Designing a minibinder against an N-acetyltransferase from Peribacillus frigoritolerans

Target sequence: MRQERPEEYKTTEEVTQKAFLNEEYSDKKEHLLVNRIRKSEAFIPELSLVAIDQGNEIVGHILLSKITIVDNNKVVDSLALAPVSVAPDHQKKGIGSQLIHDALKKARKRKINISPQGIDLTINSLF

Starting binder sequence: MTKAEAYIRLIYGTIELYLKLAENLSVKSIFNFMKPILKEAKKELSKEEIKEFRRLFRELIESYKNNYSKKEIQEMIDFFDKIINN

The two are predicted to dock like this:
């Protein structure tokens, strides 16, 4: 798995859309949300990861993002899990779980570049 | 911060991101966003940590009573129980 490149944004949006076509609870707008996140302050390019198959095709995507929340009457930074997408013919092979673990691991490595108070505490507690 | 608290904070941030950036977010759409987090928490938390996680989740979802009806809040709680208890 590797960081997504900007020229791949349309491809990952297509993978995201296809991943949720048959999901019972999907509103079919997950790919639109990904695009809105990319245009927002929540976007962390280093935490947008793709899964690549042997044919060098994108078969999965995860986006781990930043958001502020209220914790004990304080506004703090936190992580948010944007849609985790796996192409339908690659589902149920552990790719989604691997994407989550890789993104959280990378977020932990980058803790000083995101927020040491909110996000760092969350990531450390997850591992 | 406990592991349970960390997972709750991730859910909280995820709901807040989607409320801010997703238009007309339905309760059912939130289920799809929460599901991978809940599955990961089920794998990583002990039985005792799951008890804390369940309590904190209910507190979090109840705090959204201005965004969602009482029935919708109960649906979120039922979805949590479906994923965590299986």
């Amino acid at each position: 798995m590797r960081q997504e490149r900007p020229e791949e944004y349309k491809t990952t949006e297509e993978v995201t859309q296809k991943a949720f076509l048959n999901e019972e609870y999907s509103d079919k707008k997950e790919h639109l949300l990904v695009n809105r996140i990319r245009k927002s302050e929540a976007f962390i390019p280093e935490l947008s990861l793709v899964a690549i198959d042997q044919g060098n095709e994108i078969v999965g995507h995860i986006l781990l993002s930043k958001i502020t929340i209220v914790d004990n009457n304080k506004v703090v930074d936190s992580l948010a899990l944007a849609p985790v997408s796996v192409a339908p013919d690659h589902q149920k092979k552990g790719i989604g779980s691997q994407l989550i673990h890789d993104a959280l691991k990378k977020a932990r490595k980058r803790k000083i570049n995101i927020s040491p108070q909110g996000i760092d505490l969350t990531i450390n507690s997850l591992f | 911060m406990t592991k349970a608290e960390a997972y709750i904070r991730l859910i909280y941030g995820t709901i807040e991101l989607y409320l801010k950036l997703a238009e007309n977010l339905s309760v059912k759409s939130i289920f799809n966003f929460m599901k991978p987090i809940l599955k990961e928490a089920k794998k990583e938390l002990s039985k005792e940590e799951i008890k804390e996680f369940r309590r904190l989740f209910r507190e979090l979802i109840e705090s959204y009573k201005n965004n969602y009806s009482k029935k919708e809040i109960q649906e979120m709680i039922d979805f949590f129980d479906k994923i965590i208890n299986n």

Every structure and binding outcome described here came from computational prediction, and none was measured.

1. The first variant made the substitution L10F in the binder's first helix, where leucine lay against the target's strand residues L79 and A80. Predicted affinity rose over that of the starting design. Phenylalanine kept those partners and also reached the target's L64, L81 and L104, so the larger ring probably filled a hydrophobic pocket that leucine had left partly empty. This variant became the running best.

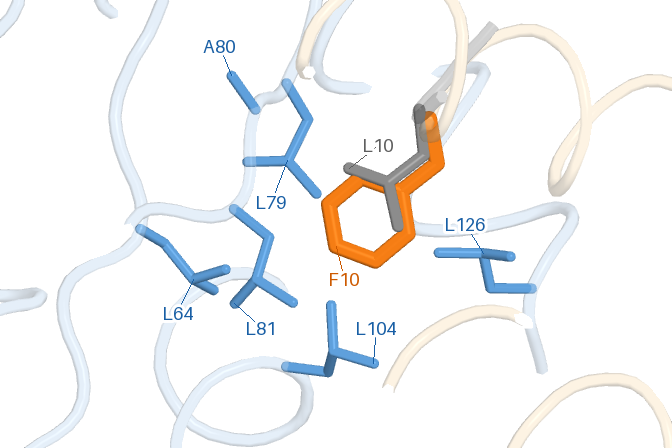
L10F among target L64, L79, A80, L81 and L104, with the old side chain in gray, the new one in orange and target residues in blue. Each close-up shows one of several predicted models, with close polar atoms joined by dashes; some don't hold up in repeat predictions, and the text doesn't count them.

2. F10V exchanged that ring, seated among the target's leucines, for a short, branched side chain. Computed binding went down. Valine held on to only L79, and the binder's R9 lost its salt bridge to target D71. Hydrophobic character alone seemed insufficient without the reach to fill the pocket. F10 stayed.

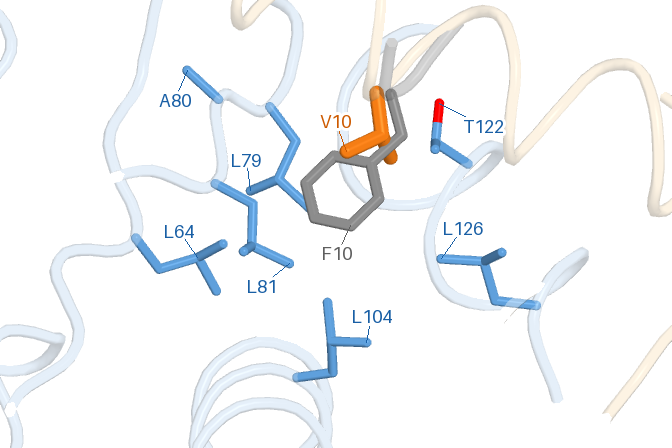
F10V with target L64, L79, A80, L81 and L104.

3. K28D reversed a charge in the binder's second helix, at a lysine resting on target Y25. Predicted affinity was essentially unchanged. Aspartate rested on the same tyrosine, suggesting that this contact depended little on charge. The substitution was not carried forward.

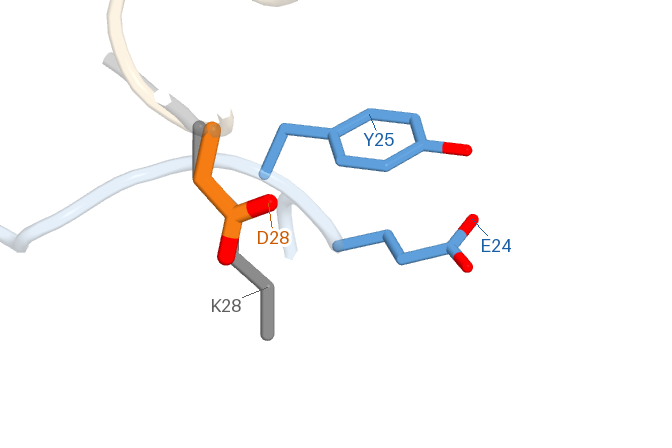
K28D beside target E24 and Y25.

4. Y12S replaced a first-helix tyrosine that leaned on target I69 and hydrogen-bonded to the backbone of V70. The result was a poorer predicted binder than the running best. Serine lost the hydrogen bond and only grazed I69, probably because it was too small to cover that hydrophobic strand residue. Y12 was retained.

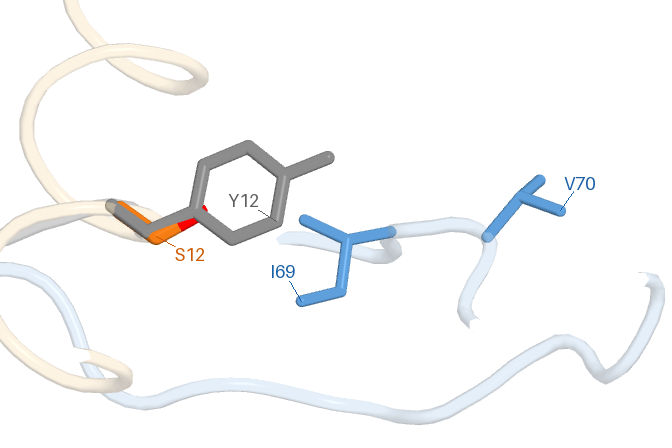
Y12S near target I69 and V70.

5. This variant combined G13D, L17A and P36K. The binder's G13 lay close over target I67, I69 and S78 through A80, its L17 touched I37, I67 and A80, and its P36 touched L81. Predicted affinity fell sharply, and no reliable bound arrangement emerged. Aspartate may have crowded the strands, alanine may have left a gap, or lysine may have brought charge onto a hydrophobic surface. Their effects could not be separated, and none was kept.

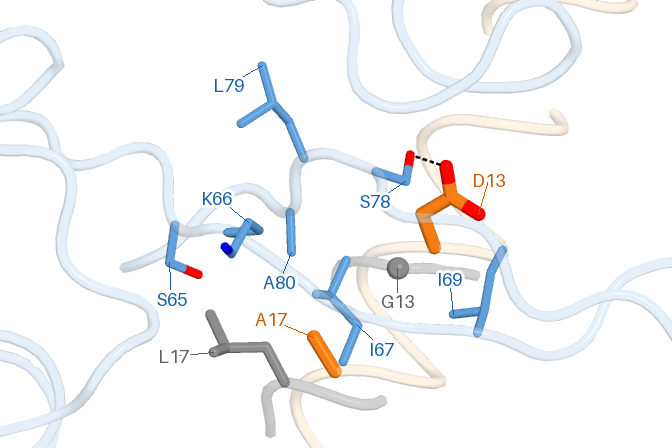
G13D and L17A with target S65, I67, I69, S78, L79 and A80.

6. K3M altered a binder lysine that only brushed the target's last residues, S125, L126 and F127. Computed binding went down. Methionine settled against F127, but the binder's M1, A6 and Y7 lost their packing against target L121, S125 and L126, respectively. The new hydrophobic contact apparently came at the expense of an existing fit, and the running best stood.

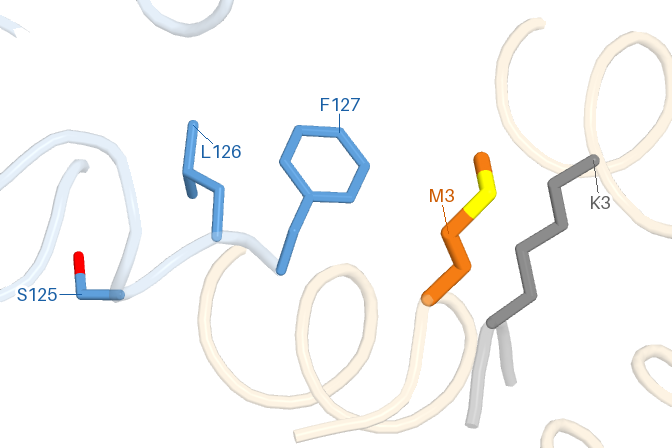
K3M next to target S125, L126 and F127.

7. E44Q removed the charge from a second-helix glutamate that made glancing contact with target H101. Computed binding stayed about level. Glutamine was just as peripheral, and the hydrogen bond from binder K43 to target S97 disappeared at no evident cost. This edge of the interface seemed to contribute little, and E44 remained.

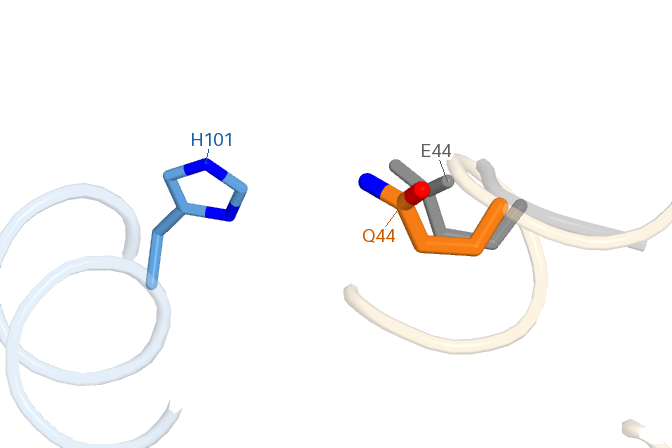
E44Q beside target H101.

8. A6I, L25F and S26Y enlarged several binder side chains at once. A6 sat against target S125 and L126, while in the binder's loop L25 had no lasting partner and S26 skimmed target D27. The variant was a much poorer predicted binder. Isoleucine added contact with target T122, tyrosine met D27, and phenylalanine still had no steady partner. Packing was lost elsewhere, including that of binder N32 on target Y25, but the contacts did not explain so large a drop. All were discarded.

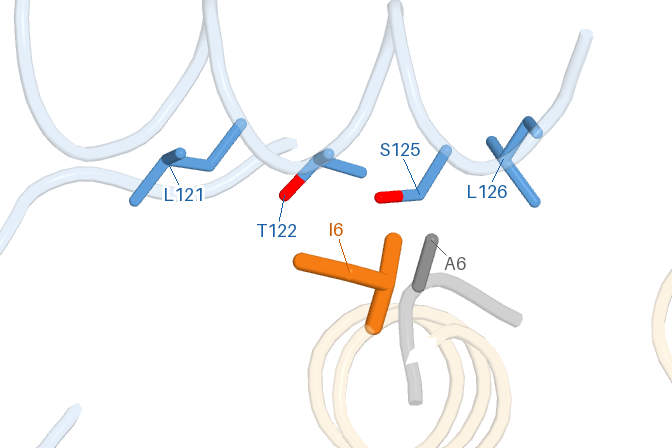
A6I with target L121, T122, S125 and L126.

9. T14W put tryptophan in place of a first-helix threonine that both nestled against target L81 and hydrogen-bonded to its backbone. Predicted affinity fell steeply, and the binder could no longer be placed with confidence. Tryptophan removed the hydroxyl and probably could not fit where the helix ran so close to the strand. T14 was kept.

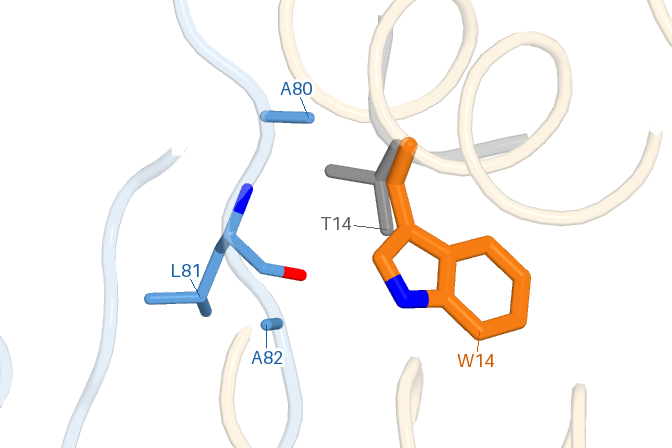
T14W against target A80, L81 and A82.

10. K3Q, L21V and A22V came together. The binder's K3 lay lightly on the target's tail, its L21 touched target I37 and made a backbone hydrogen bond to R36, and its A22 grazed L33 and R36. Computed binding went down. The binder shifted, leaving V21 against target L33, Q3 just reaching R108 and V22 just reaching D27, while binder A6 came away from S125 and L126. A shorter side chain at position 21 may have loosened the fit, although no substitution was isolated. The running best was unchanged.

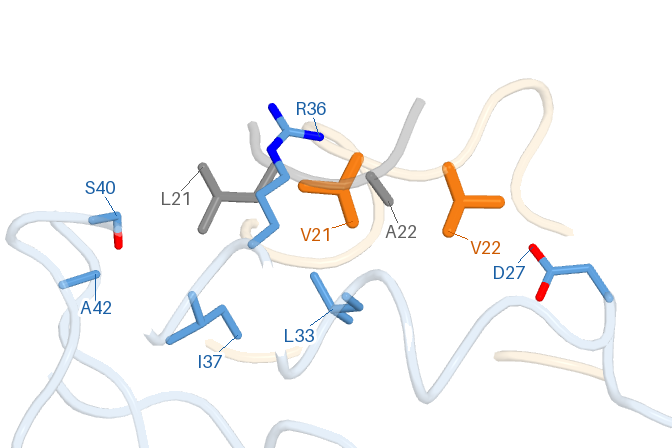
L21V and A22V with target D27, L33, R36, I37, S40 and A42.

11. K82R changed a lysine in the binder's fourth helix that scarcely reached target Y25. The variant was neither a better nor a poorer predicted binder. Arginine formed a hydrogen bond to Y25, while binder L17 lost contact with target I37. A bond at the rim may have offered little over bonding to water, and the substitution was left behind.

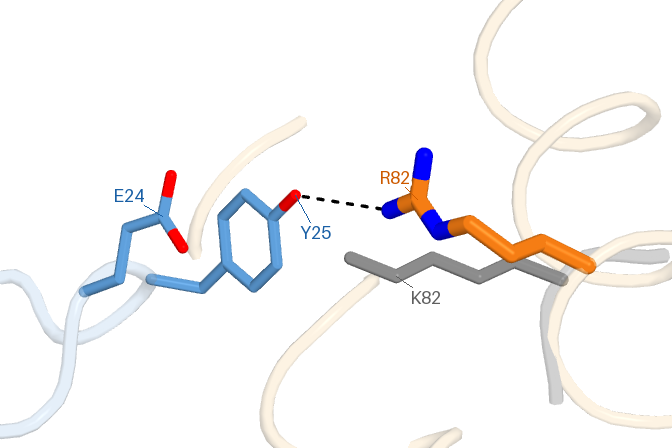
K82R near target E24 and Y25.

12. The next variant combined L21F, S29I and N32Q. The binder's L21 engaged target R36 and I37, its S29 hydrogen-bonded to D27, and its N32 lay against F20 and Y25. Predicted affinity rose. F21 kept the backbone hydrogen bond and spread across target R36, I37, S40 and A42. I29 traded serine's hydrogen bond for packing against target S26 and D27, and Q32 retained the same aromatic partners. Broader surface coverage was a plausible reason, though no single substitution could be credited. All three entered the running best.

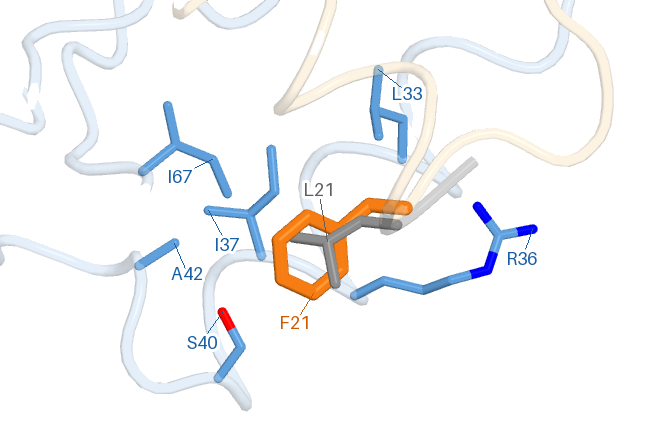
L21F with target R36, I37, S40 and A42.

13. A6L, F21Y and Q32F were tried on this new background. The binder's A6 fitted against target S125 and L126, its F21 covered the patch around I37, and its Q32 met F20 and Y25. Computed binding went far down. Y21 preserved the earlier contacts and F32 added target E23, but L6 made only faint contact with L126 and F127, and binder M1 and Y7 lost packing on the same stretch of the target. Crowding at position 6 was one possible cause, not tested on its own. The variant was dropped.

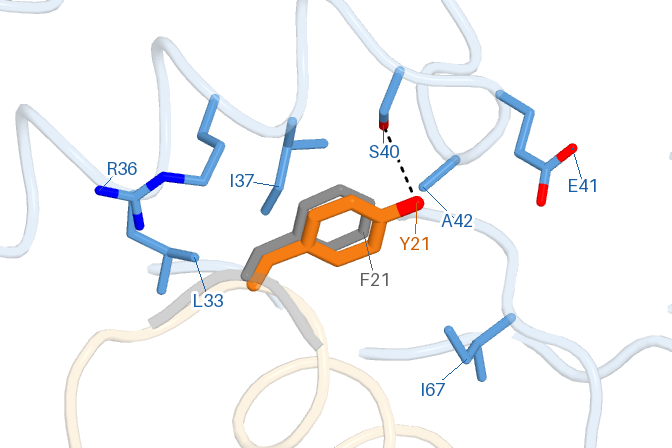
F21Y with target R36, I37, S40, E41 and A42.

14. F31M replaced a second-helix ring lying against target Y25 with a flexible hydrophobic chain. Predicted affinity held roughly steady. Methionine hardly met the tyrosine, and binder I29 lost contact with target S26, so neither contact appeared essential. The running best kept F31.

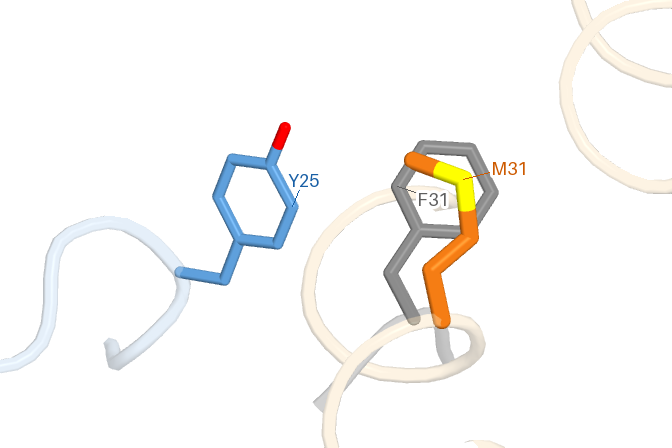
F31M beside target Y25.

15. F10R placed arginine where the binder's phenylalanine sat among target L64, L79, A80, L81 and L104. This gave a far poorer predicted binder. Arginine merely brushed L104 and L126, the binder moved, and its R9 let go of target I69 and S78. Burying a charge among leucines was probably too costly. Together with the leucine and valine results, this suggested that the pocket needed both bulk and hydrophobicity. F10 remained.

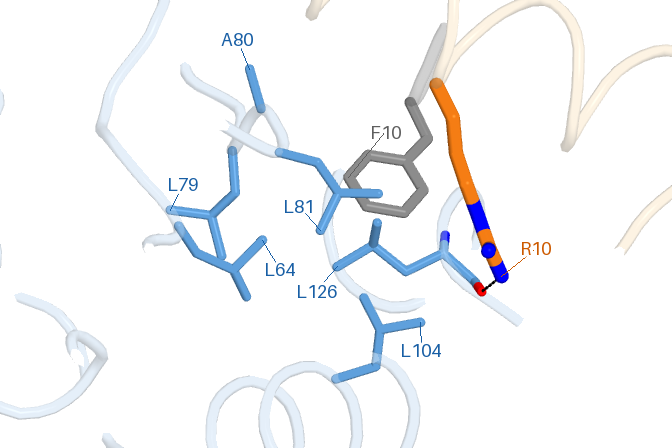
F10R with target L64, L79, A80, L81, L104 and L126.

16. T14A, L17R and Q32D were introduced together. The binder's T14 bonded to the backbone of target L81, its L17 sat among I37, S65, A80 and A82, and its Q32 touched F20 and Y25. Predicted affinity fell a long way, with no dependable model of the complex. Alanine could not make threonine's hydrogen bond, and the other substitutions brought charges to largely nonpolar surroundings. Any of these might have been responsible, and none was adopted.

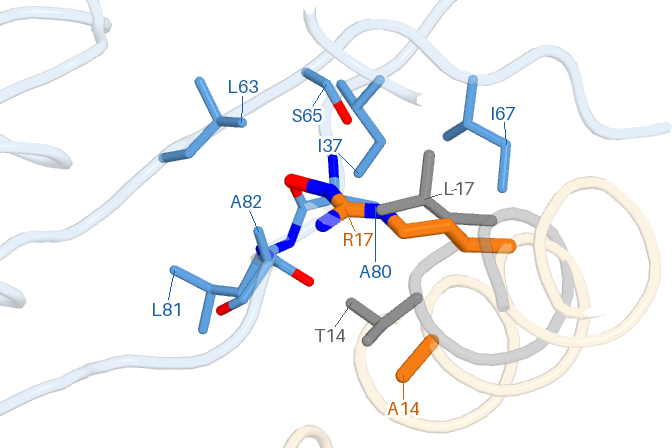
T14A and L17R with target I37, S65, A80, L81 and A82.

17. Y12H gave the binder a smaller, more polar ring at a position where tyrosine now simply rested on target I69. Computed binding went up. Histidine kept that contact, which serine had nearly lost, suggesting that a ring was enough to cover I69. Farther away, binder Q32 gained hydrogen bonds to target E30 and the backbone of Y25, while binder F21 lost its packing on R36. A subtle reseating may have helped, but the local contacts did not explain the advantage over tyrosine. H12 joined the running best.

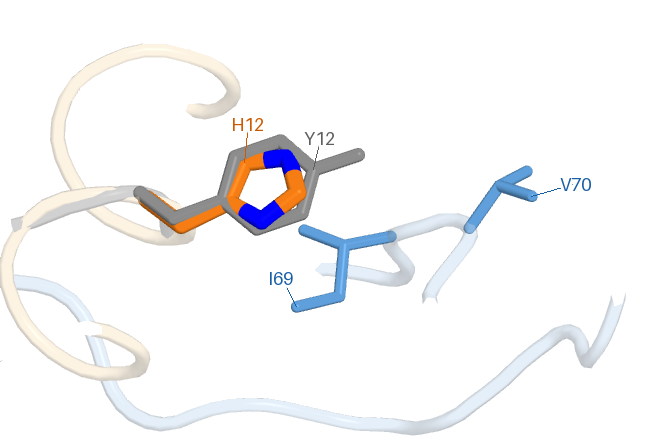
Y12H near target I69 and V70.

18. Y7H made the same exchange at a binder tyrosine lying against target L126. Predicted affinity showed no real change. Histidine maintained the contact, so either ring seemed adequate there, although binder P36 lost touch with target I100. The substitution was not kept.

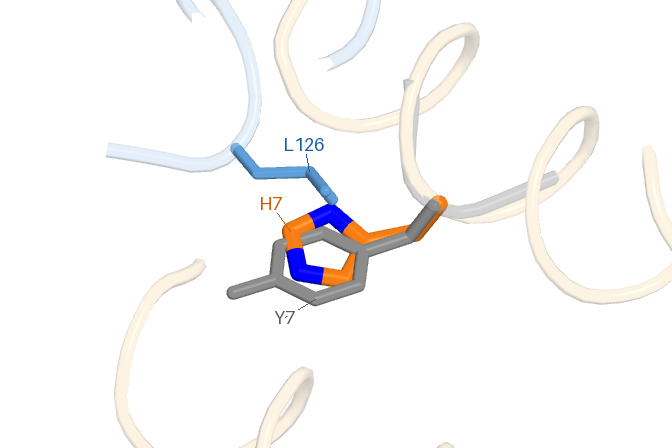
Y7H beside target L126.

The overall best was variant 17, which carried L10F, Y12H, L21F, S29I and N32Q. It was a far better predicted binder than the starting design, and its interface was modelled with confidence.

Final binder sequence: MTKAEAYIRFIHGTIELYLKFAENLSVKIIFQFMKPILKEAKKELSKEEIKEFRRLFRELIESYKNNYSKKEIQEMIDFFDKIINN

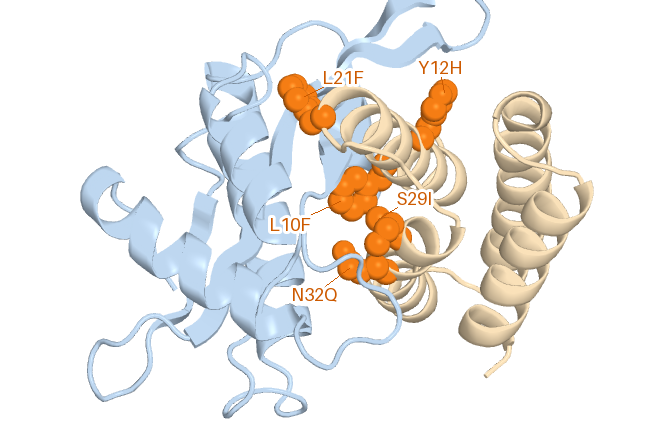
The final complex, with the target in pale blue, the binder in pale orange and side chains that differ from the start as orange spheres.

For this target, the predictions favored a first helix fitted closely against the strands. Binder position 10 gave the clearest lesson, preferring a large hydrophobic ring in the pocket of target L64, L79, A80, L81 and L104. Position 12 did best with histidine over target I69, and position 14 was suited by a compact threonine bonded to the backbone of target L81. Binder R9, paired with target D71, and binder L17, among target I37, S65, A80 and A82, were also part of this modelled core, though neither was varied alone.

Around that core, the predictions favored a combination of binder F21 over target I37, S40 and A42, binder I29 against target S26 and D27, and binder Q32 reaching target F20, Y25 and E30. The substitutions tried at binder positions 7, 28, 31, 44 and 82 made little difference.

The predictions argued against valine or arginine at binder position 10, serine at 12, tryptophan at 14 and methionine at 3. More tentatively, because the evidence came from combined substitutions, they favored keeping binder positions 6 and 13 small and position 17 hydrophobic. Added contacts at the rim did not reliably raise predicted affinity, whereas a better fit in the hydrophobic pocket did.